Q: The target is small ribosomal subunit protein bS16: MAVKLRLTRMGNKKRAFYRIVAVNSETRRDGRPLEYIGFYNPMVDPAEVKIDAEKVQKWLALGAEPTDTVRNLIKKQQA

The starting binder is this nanobody: ELQLVESGGGLVQAGGSLTVSCAASGRGFSLYTLGWSRQAPGKERELVAGISTNGKAYYADTVKGRFTISRDNAKNTLYLQMNSLKPEDTAMYYCAARYITSSGKLLSYWGQGTQVTVSG

Computed backbone of the complex, before any changes:
């Protein structure tokens, strides 16, 4: 099964914020996340980002594919 | 870069045990998260077990309590101890090493696989 680390939009277009989640890209009917990893709130300045580093390590070790956006958020948290 | 070679696969009877190994060559083994995946004929590759840089292990529900993942950074080697094997564990087992660089690039390396066949 292919697992991805991606953003899921919460809220609406004017107050968008995101959860960072692990999802099974093969399970179309359920669509539910395998696990919550963190959040990203671009509506505040500076943007609020919280990422559970242990969960990131877990899913990378298990072979998950982070999207470009998630990789950039992880990079910023490591700096 | 990191090169990975699996070994230790073979034929084993149901209920038996087997250890597969993944030897790494190259630099920076200790920086990588490591894992095992498997692929049975006609099926998609599935996650089996993973181990973080600090040694914390994670398992798929299908193997919890039966499989143990470990790493030896001094020997650049990843292990999977498989106990209480079942015919449904039959698959090609692949090791992987993953690392997100400071520039945000995902480095991902895979081995060629080692076949585990459980009869009985």
């Amino acid at each position: 099964m292919a697992v991805k680390l991606r953003l899921t939009r919460m809220g609406n277009k004017k107050r968008a914020f995101y959860r960072i989640v692990a999802v099974n890209s093969e399970t179309r009917r359920d669509g539910r996340p395998l696990e919550y990893i963190g959040f990203y709130n671009p509506m505040v300045d500076p943007a609020e980002v919280k990422i559970d580093a242990e969960k990131v390590q877990k899913w990378l070790a298990l072979g998950a594919e982070p999207t470009d956006t998630v990789r950039n958020l992880i990079k910023k948290q490591q700096a | 870069e990191l090169q990975l070679v699996e070994s230790g696969g073979g034929l084993v009877q149901a209920g038996g045990s087997l250890t597969v190994s993944c030897a790494a060559s190259g630099r920076g083994f200790s920086l990588y998260t490591l894992g095992w995946s498997r692929q049975a004929p006609g099926k998609e590759r599935e996650l089996v077990a993973g181990i973080s840089t600090n040694g914390k292990a994670y398992y798929a529900d299908t193997v919890k309590g039966r499989f143990t993942i470990s790493r030896d950074n001094a020997k650049n080697t990843l292990y999977l101890q498989m106990n209480s094997l079942k015919p449904e564990d039959t698959a090609m087992y692949y090791c992987a090493a993953r690392y997100i660089t400071s520039s945000g690039k995902l480095l991902s390396y895979w081995g060629q696989g080692t076949q585990v066949t459980v009869s009985g």

All structures and binding outcomes here are computed, not measured.

Could L34→K in the binder's CDR1, numbering sequentially along each chain, weaken the interaction with the target?

A: Unlikely; predicted binding stays similar, and the edit is dropped. The binder cannot be placed reliably on the target with either leucine or the charged lysine, so there are no contacts to compare.

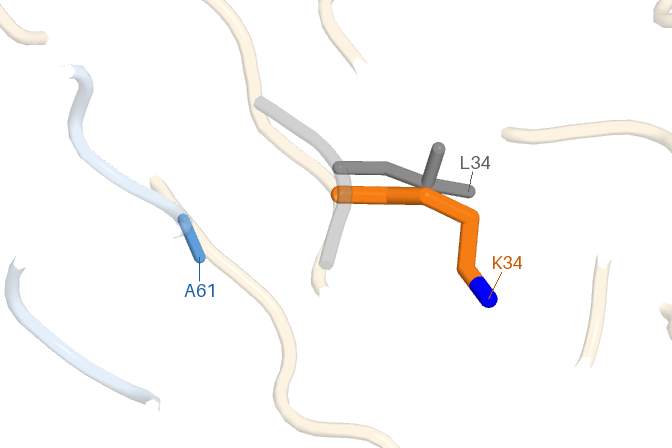
Binder edit L34→K is shown with target A61, with the old side chain gray, the new one orange and target residues blue. Each close-up shows one of several predicted models, with close polar atoms joined by dashes; the text goes by what most predictions agree on, which may be fewer bonds.

Q: Say whether S52→T in CDR2 with L106→Y in CDR3 raises binding.

A: It does in the prediction, making this the best design so far. A defined binding mode emerges, with binder T52 resting against target Q57. Binder Y106 lies against target L60, E65, P66 and R71 and hydrogen-bonds to the backbone of A64. A broad ring with a polar tip plausibly suits this junction of loop and helices, though the step doesn't separate the two edits.

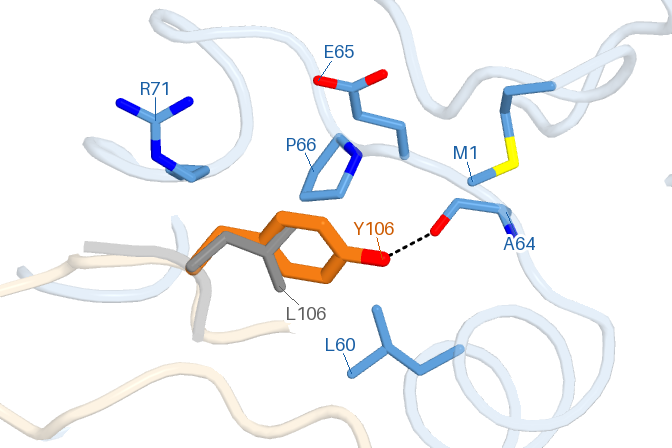
Binder edit L106→Y is shown with target M1, L60, A64, E65, P66 and R71.

Q: Will the target be bound less tightly after I100→V and S102→G in CDR3?

A: Yes, less tightly, as modelled, so neither is kept. Binder I100 sits on a hydrophobic patch of target L60, P66 and I74, while S102 grazes target K75 and Q78. The variant's placement is uncertain. Valine may cover the patch less fully, or glycine may loosen the loop.

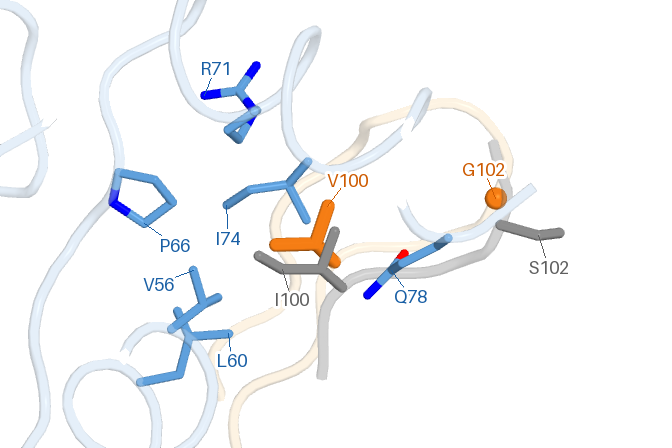
Binder edits I100→V and S102→G are shown with target V56, L60, P66, R71, I74 and Q78.

Q: Would T53→Y in CDR2 with R98→W in CDR3 hurt the binder's grip?

A: Yes, predicted binding weakens sharply, and both are dropped. Binder T53 only brushes target Q57, but R98 lies against target L60 and G63 and hydrogen-bonds to the L60 backbone. The variant has no dependable placement, perhaps because one or both rings crowd the interface.

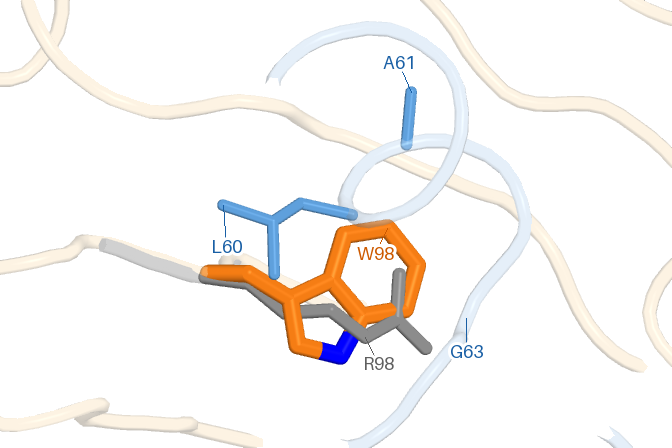
Binder edit R98→W is laid onto the earlier design's pose, with target L60, A61 and G63.

Q: Could R98→Y alone weaken the interaction?

A: Yes, it is predicted to weaken it greatly, so arginine stays. This edit is enough to leave the binding mode unresolved. Arginine's flexible chain can follow target L60 and G63 while donating a hydrogen bond to the backbone, a geometry that a rigid ring probably cannot copy.

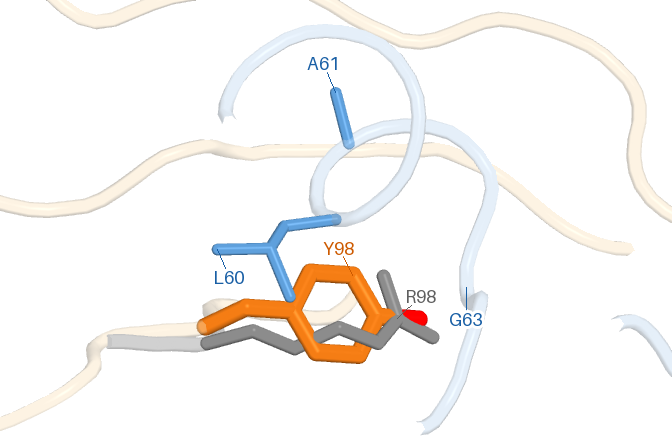
Binder edit R98→Y is shown with target L60, A61 and G63.

Q: Say whether G35→F in CDR1 raises binding.

A: It doesn't; it lowers predicted binding and is discarded. Binder G35 is just within reach of target A61, and with phenylalanine no clear complex emerges. There may be little room for a side chain here.

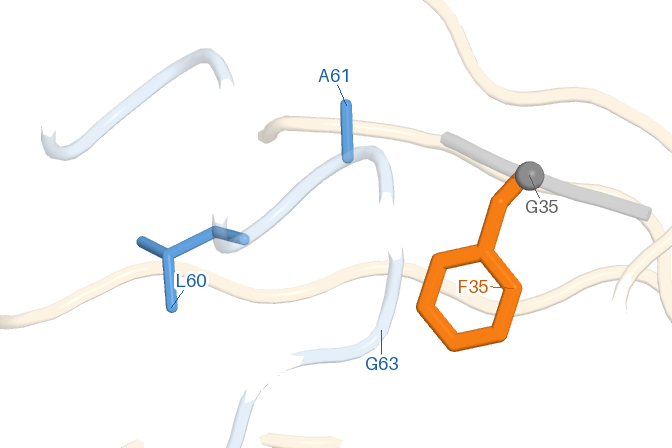
Binder edit G35→F is shown with target L60, A61 and G63.

Q: Will the target be bound less tightly after G35→Y?

A: Yes, a looser hold is expected, and glycine stays. The light touch on target A61 again gives way to an uncertain placement. Adding a hydroxyl doesn't rescue the ring, which suggests that bulk is the problem.

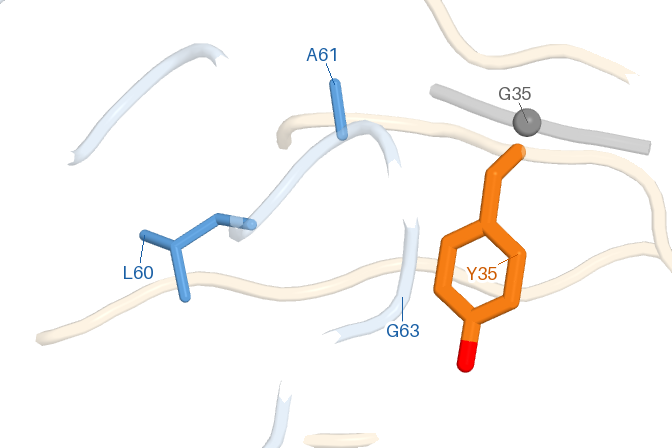
Binder edit G35→Y is shown with target L60, A61 and G63.

Q: Would R98→L, G104→W and Y106→W together in CDR3 hurt the grip?

A: Yes, modelled binding falls steeply, and none is kept. Each original residue makes a hydrogen bond: binder R98 and Y106 to the target's backbone, and G104 through its own backbone to target R71. The variant cannot be positioned reliably. Losing those bonds or adding bulk could explain it, but no single edit can be blamed.

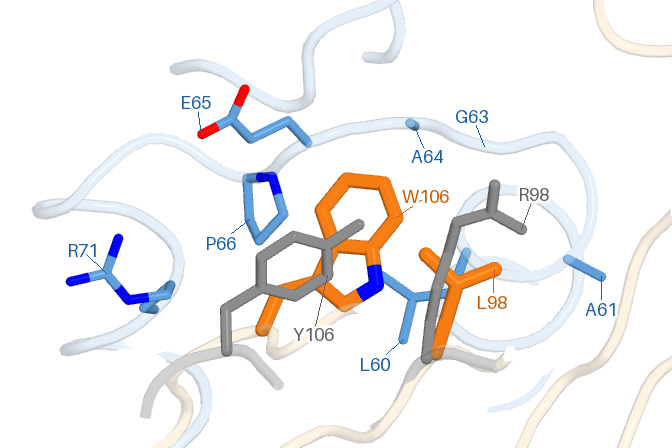
Binder edits Y106→W and R98→L are laid onto the earlier design's pose, with target L60, A61, G63 to P66 and R71.

Q: Could T33→P in CDR1, with R98→Y and Y106→W, weaken the interaction?

A: Yes, it is expected to, so all three are dropped. Binder T33 rests on target Q57, L60 and A61, whereas the variant has no settled position. Replacing binder R98 is a plausible cause, since that hurts on its own. The contacts don't explain why this loss is milder than with R98→Y alone.

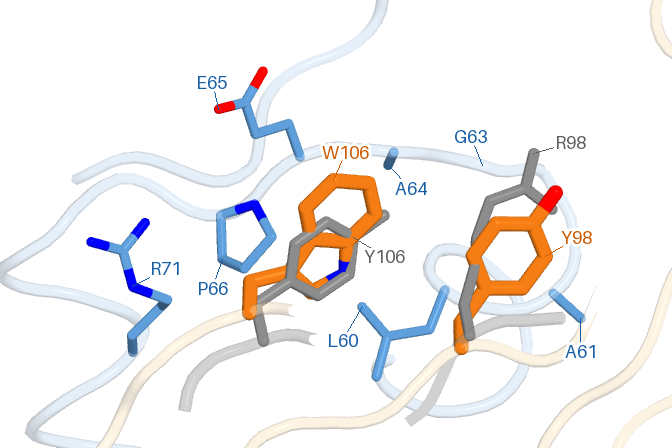
Binder edits Y106→W and R98→Y are shown with target L60, A61, G63 to P66 and R71.

Q: Say whether T33→A raises binding.

A: It does, by a large predicted margin, and this becomes the best design so far. Alanine keeps the contact with target L60 and A61 but gives up Q57, which now hydrogen-bonds to binder T53. A methyl group may fit this nonpolar stretch of helix better than branched, polar threonine, leaving target Q57 free to engage CDR2.

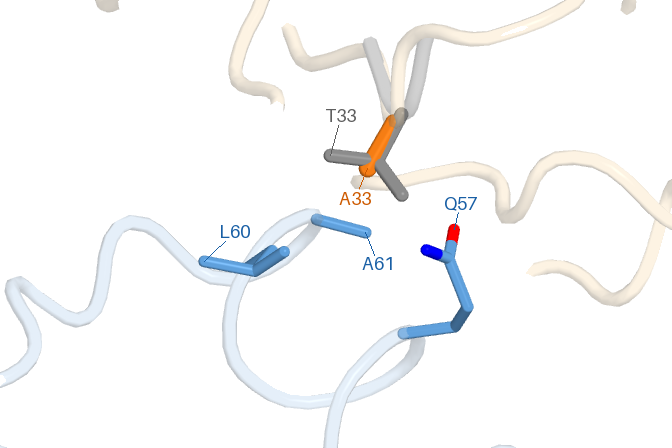
Binder edit T33→A is shown with target Q57, L60 and A61.

Q: Will the target be bound less tightly after T53→S in CDR2 with K105→R and Y106→L in CDR3?

A: Yes, less tightly by prediction, so the variant is set aside. Binder S53 still hydrogen-bonds to target Q57, and either residue at 105 only skims target R71. Leucine at 106 retains just target P66, losing L60, E65, R71 and the bond to A64. That seems the likeliest cost, even though binder R98 gains a salt bridge to target E65 and hydrogen bonds to the G63 and A64 backbone.

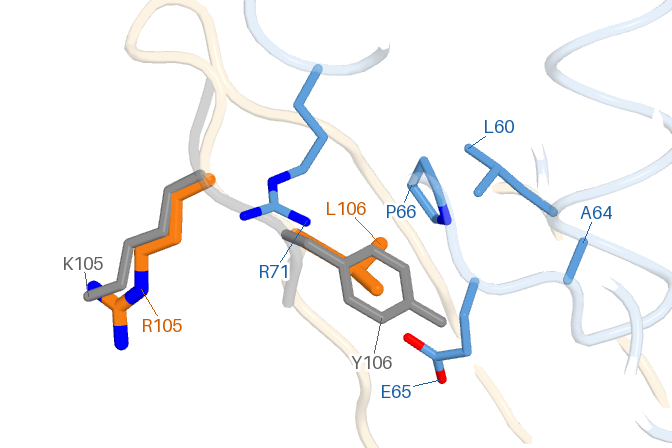
Binder edits Y106→L and K105→R are shown with target L60, A64, E65, P66 and R71.

Q: Would T53→S with the CDR3 edits Y99→R and S103→E hurt the grip?

A: No, it is predicted to improve it, and all three enter the best design so far. Binder S53 keeps a hydrogen bond to target Q57 and trades threonine's packing for a backbone hydrogen bond. Binder R99 brushes target L60, where tyrosine had no consistent contact. Binder E103, like serine, only grazes target K75, though their opposite charges may help. Which edit supplies the gain is unclear.

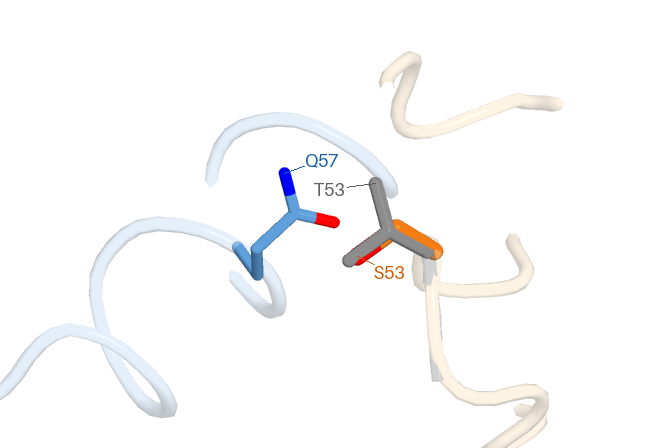
Binder edit T53→S is shown with target Q57.

Q: Could S102→I with Y106→L weaken the interaction?

A: Yes, computed binding drops, and neither is kept. Isoleucine, like serine, hardly reaches target K75 and Q78. Leucine holds target P66 but loses E65, R71 and the A64 bond, and binder I100 slips off P66. Binder R98 again gains bonds to the target loop, apparently too little to replace the tyrosine.

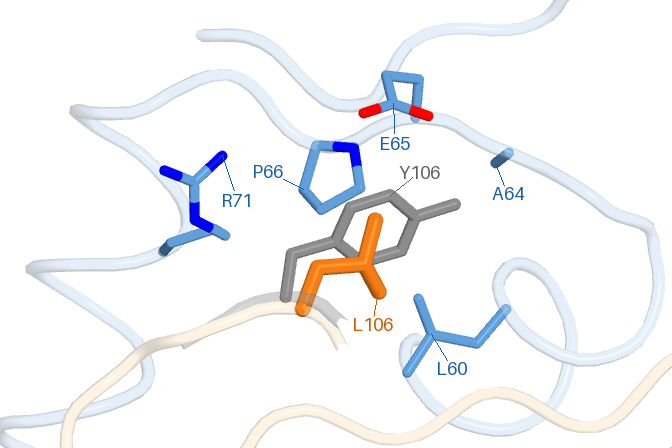
Binder edit Y106→L is shown with target L60, A64, E65, P66 and R71.

Q: Say whether K56→R in CDR2, with E103→S and Y106→L, raises binding.

A: It doesn't; predicted binding is lower, and the edits are dropped. Binder R56 turns a faint contact with target E54 into a salt bridge, while position 103 stays at the fringe of target K75. Leucine at 106 comes with the same losses and R98 gains as in the previous step, suggesting that added salt bridges don't make up for the ring.

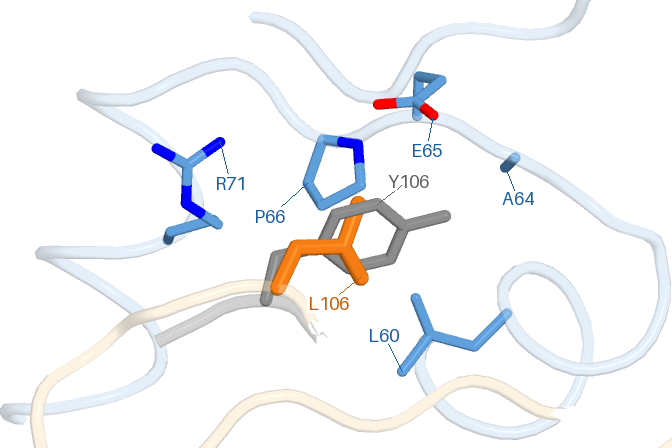
Binder edit Y106→L is shown with target L60, A64, E65, P66 and R71.

Q: Will the target be bound less tightly after T101→S and E103→S in CDR3?

A: No, about equally tightly in the prediction, and the best design so far stands. Binder position 101 loses a glancing contact with target Q78, and 103 still skims target K75. Both look peripheral, and the glutamate's charge seems dispensable.

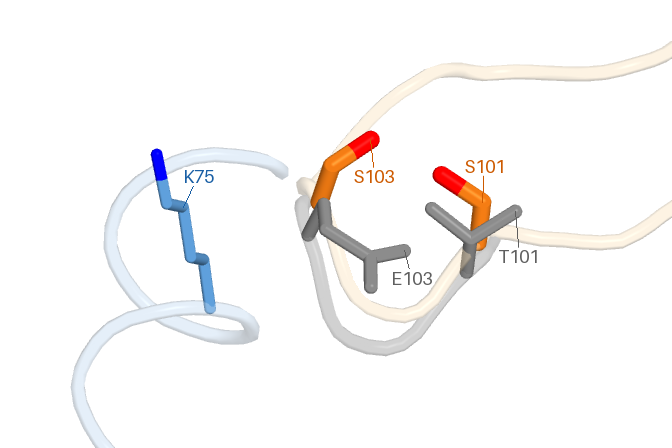
Binder edits E103→S and T101→S are shown with target K75.

Q: Would S53→G with T101→V hurt the grip?

A: Yes, it would greatly weaken modelled binding, so neither is kept. Glycine retains the backbone hydrogen bond to target Q57 but loses the one from serine's side chain, and may make CDR2 floppier. Valine grazes target Q78 much as threonine does. That points to binder position 53, although the edit isn't isolated.

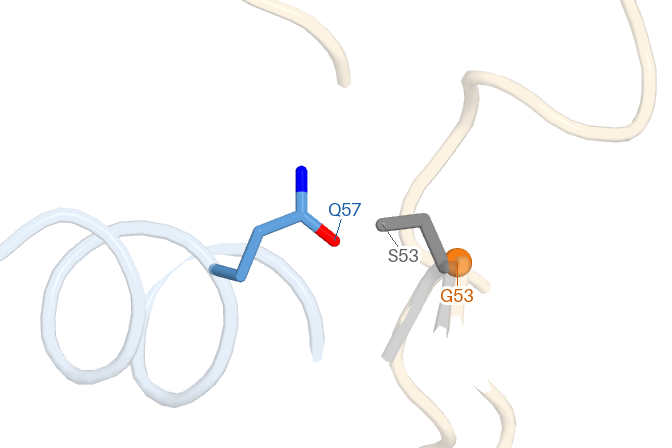
Binder edit S53→G is shown with target Q57.

Q: Which design is best overall?

A: The one carrying T33→A, S52→T, T53→S, Y99→R, S103→E and L106→Y. It has a confidently modelled interface and is predicted to bind far better than the start.

Its sequence is: ELQLVESGGGLVQAGGSLTVSCAASGRGFSLYALGWSRQAPGKERELVAGITSNGKAYYADTVKGRFTISRDNAKNTLYLQMNSLKPEDTAMYYCAARRITSEGKYLSYWGQGTQVTVSG

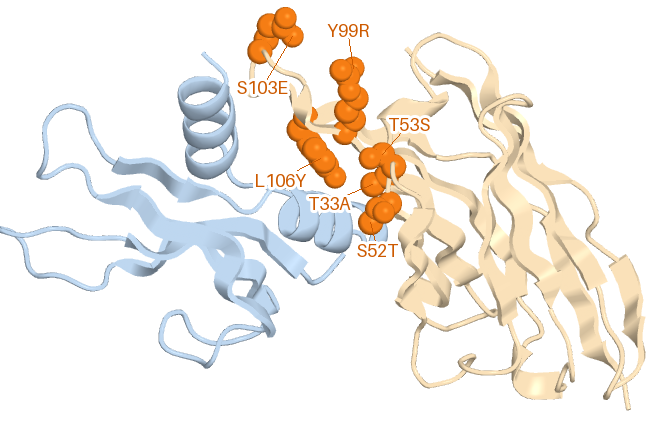
The whole final complex is shown with the target pale blue, the binder pale orange and side chains that differ from the start as orange spheres.

Q: What does this target want from a binder?

A: The predictions favor small binder residues facing the target helix around Q57 to A61: alanine at 33, glycine at 35, and hydroxyl-bearing residues at 52 and 53, the latter hydrogen-bonding to target Q57. Binder framework L47 and CDR2 Y58, never edited, cover target L62, with Y58 also meeting target K58.

In CDR3, they favor arginine at 98 for the target's L60 backbone, isoleucine at 100 for its hydrophobic patch, glycine at 104 beside its R71, and tyrosine at 106 to span its loop and bond to A64. Binder positions 101 and 103 appear to tolerate serine.

They argue against aromatic rings at binder positions 35 and 98, and probably against leucine at 106 or glycine at 53. Extra salt bridges appear to be a poor trade for the tyrosine's close fit and hydrogen bond.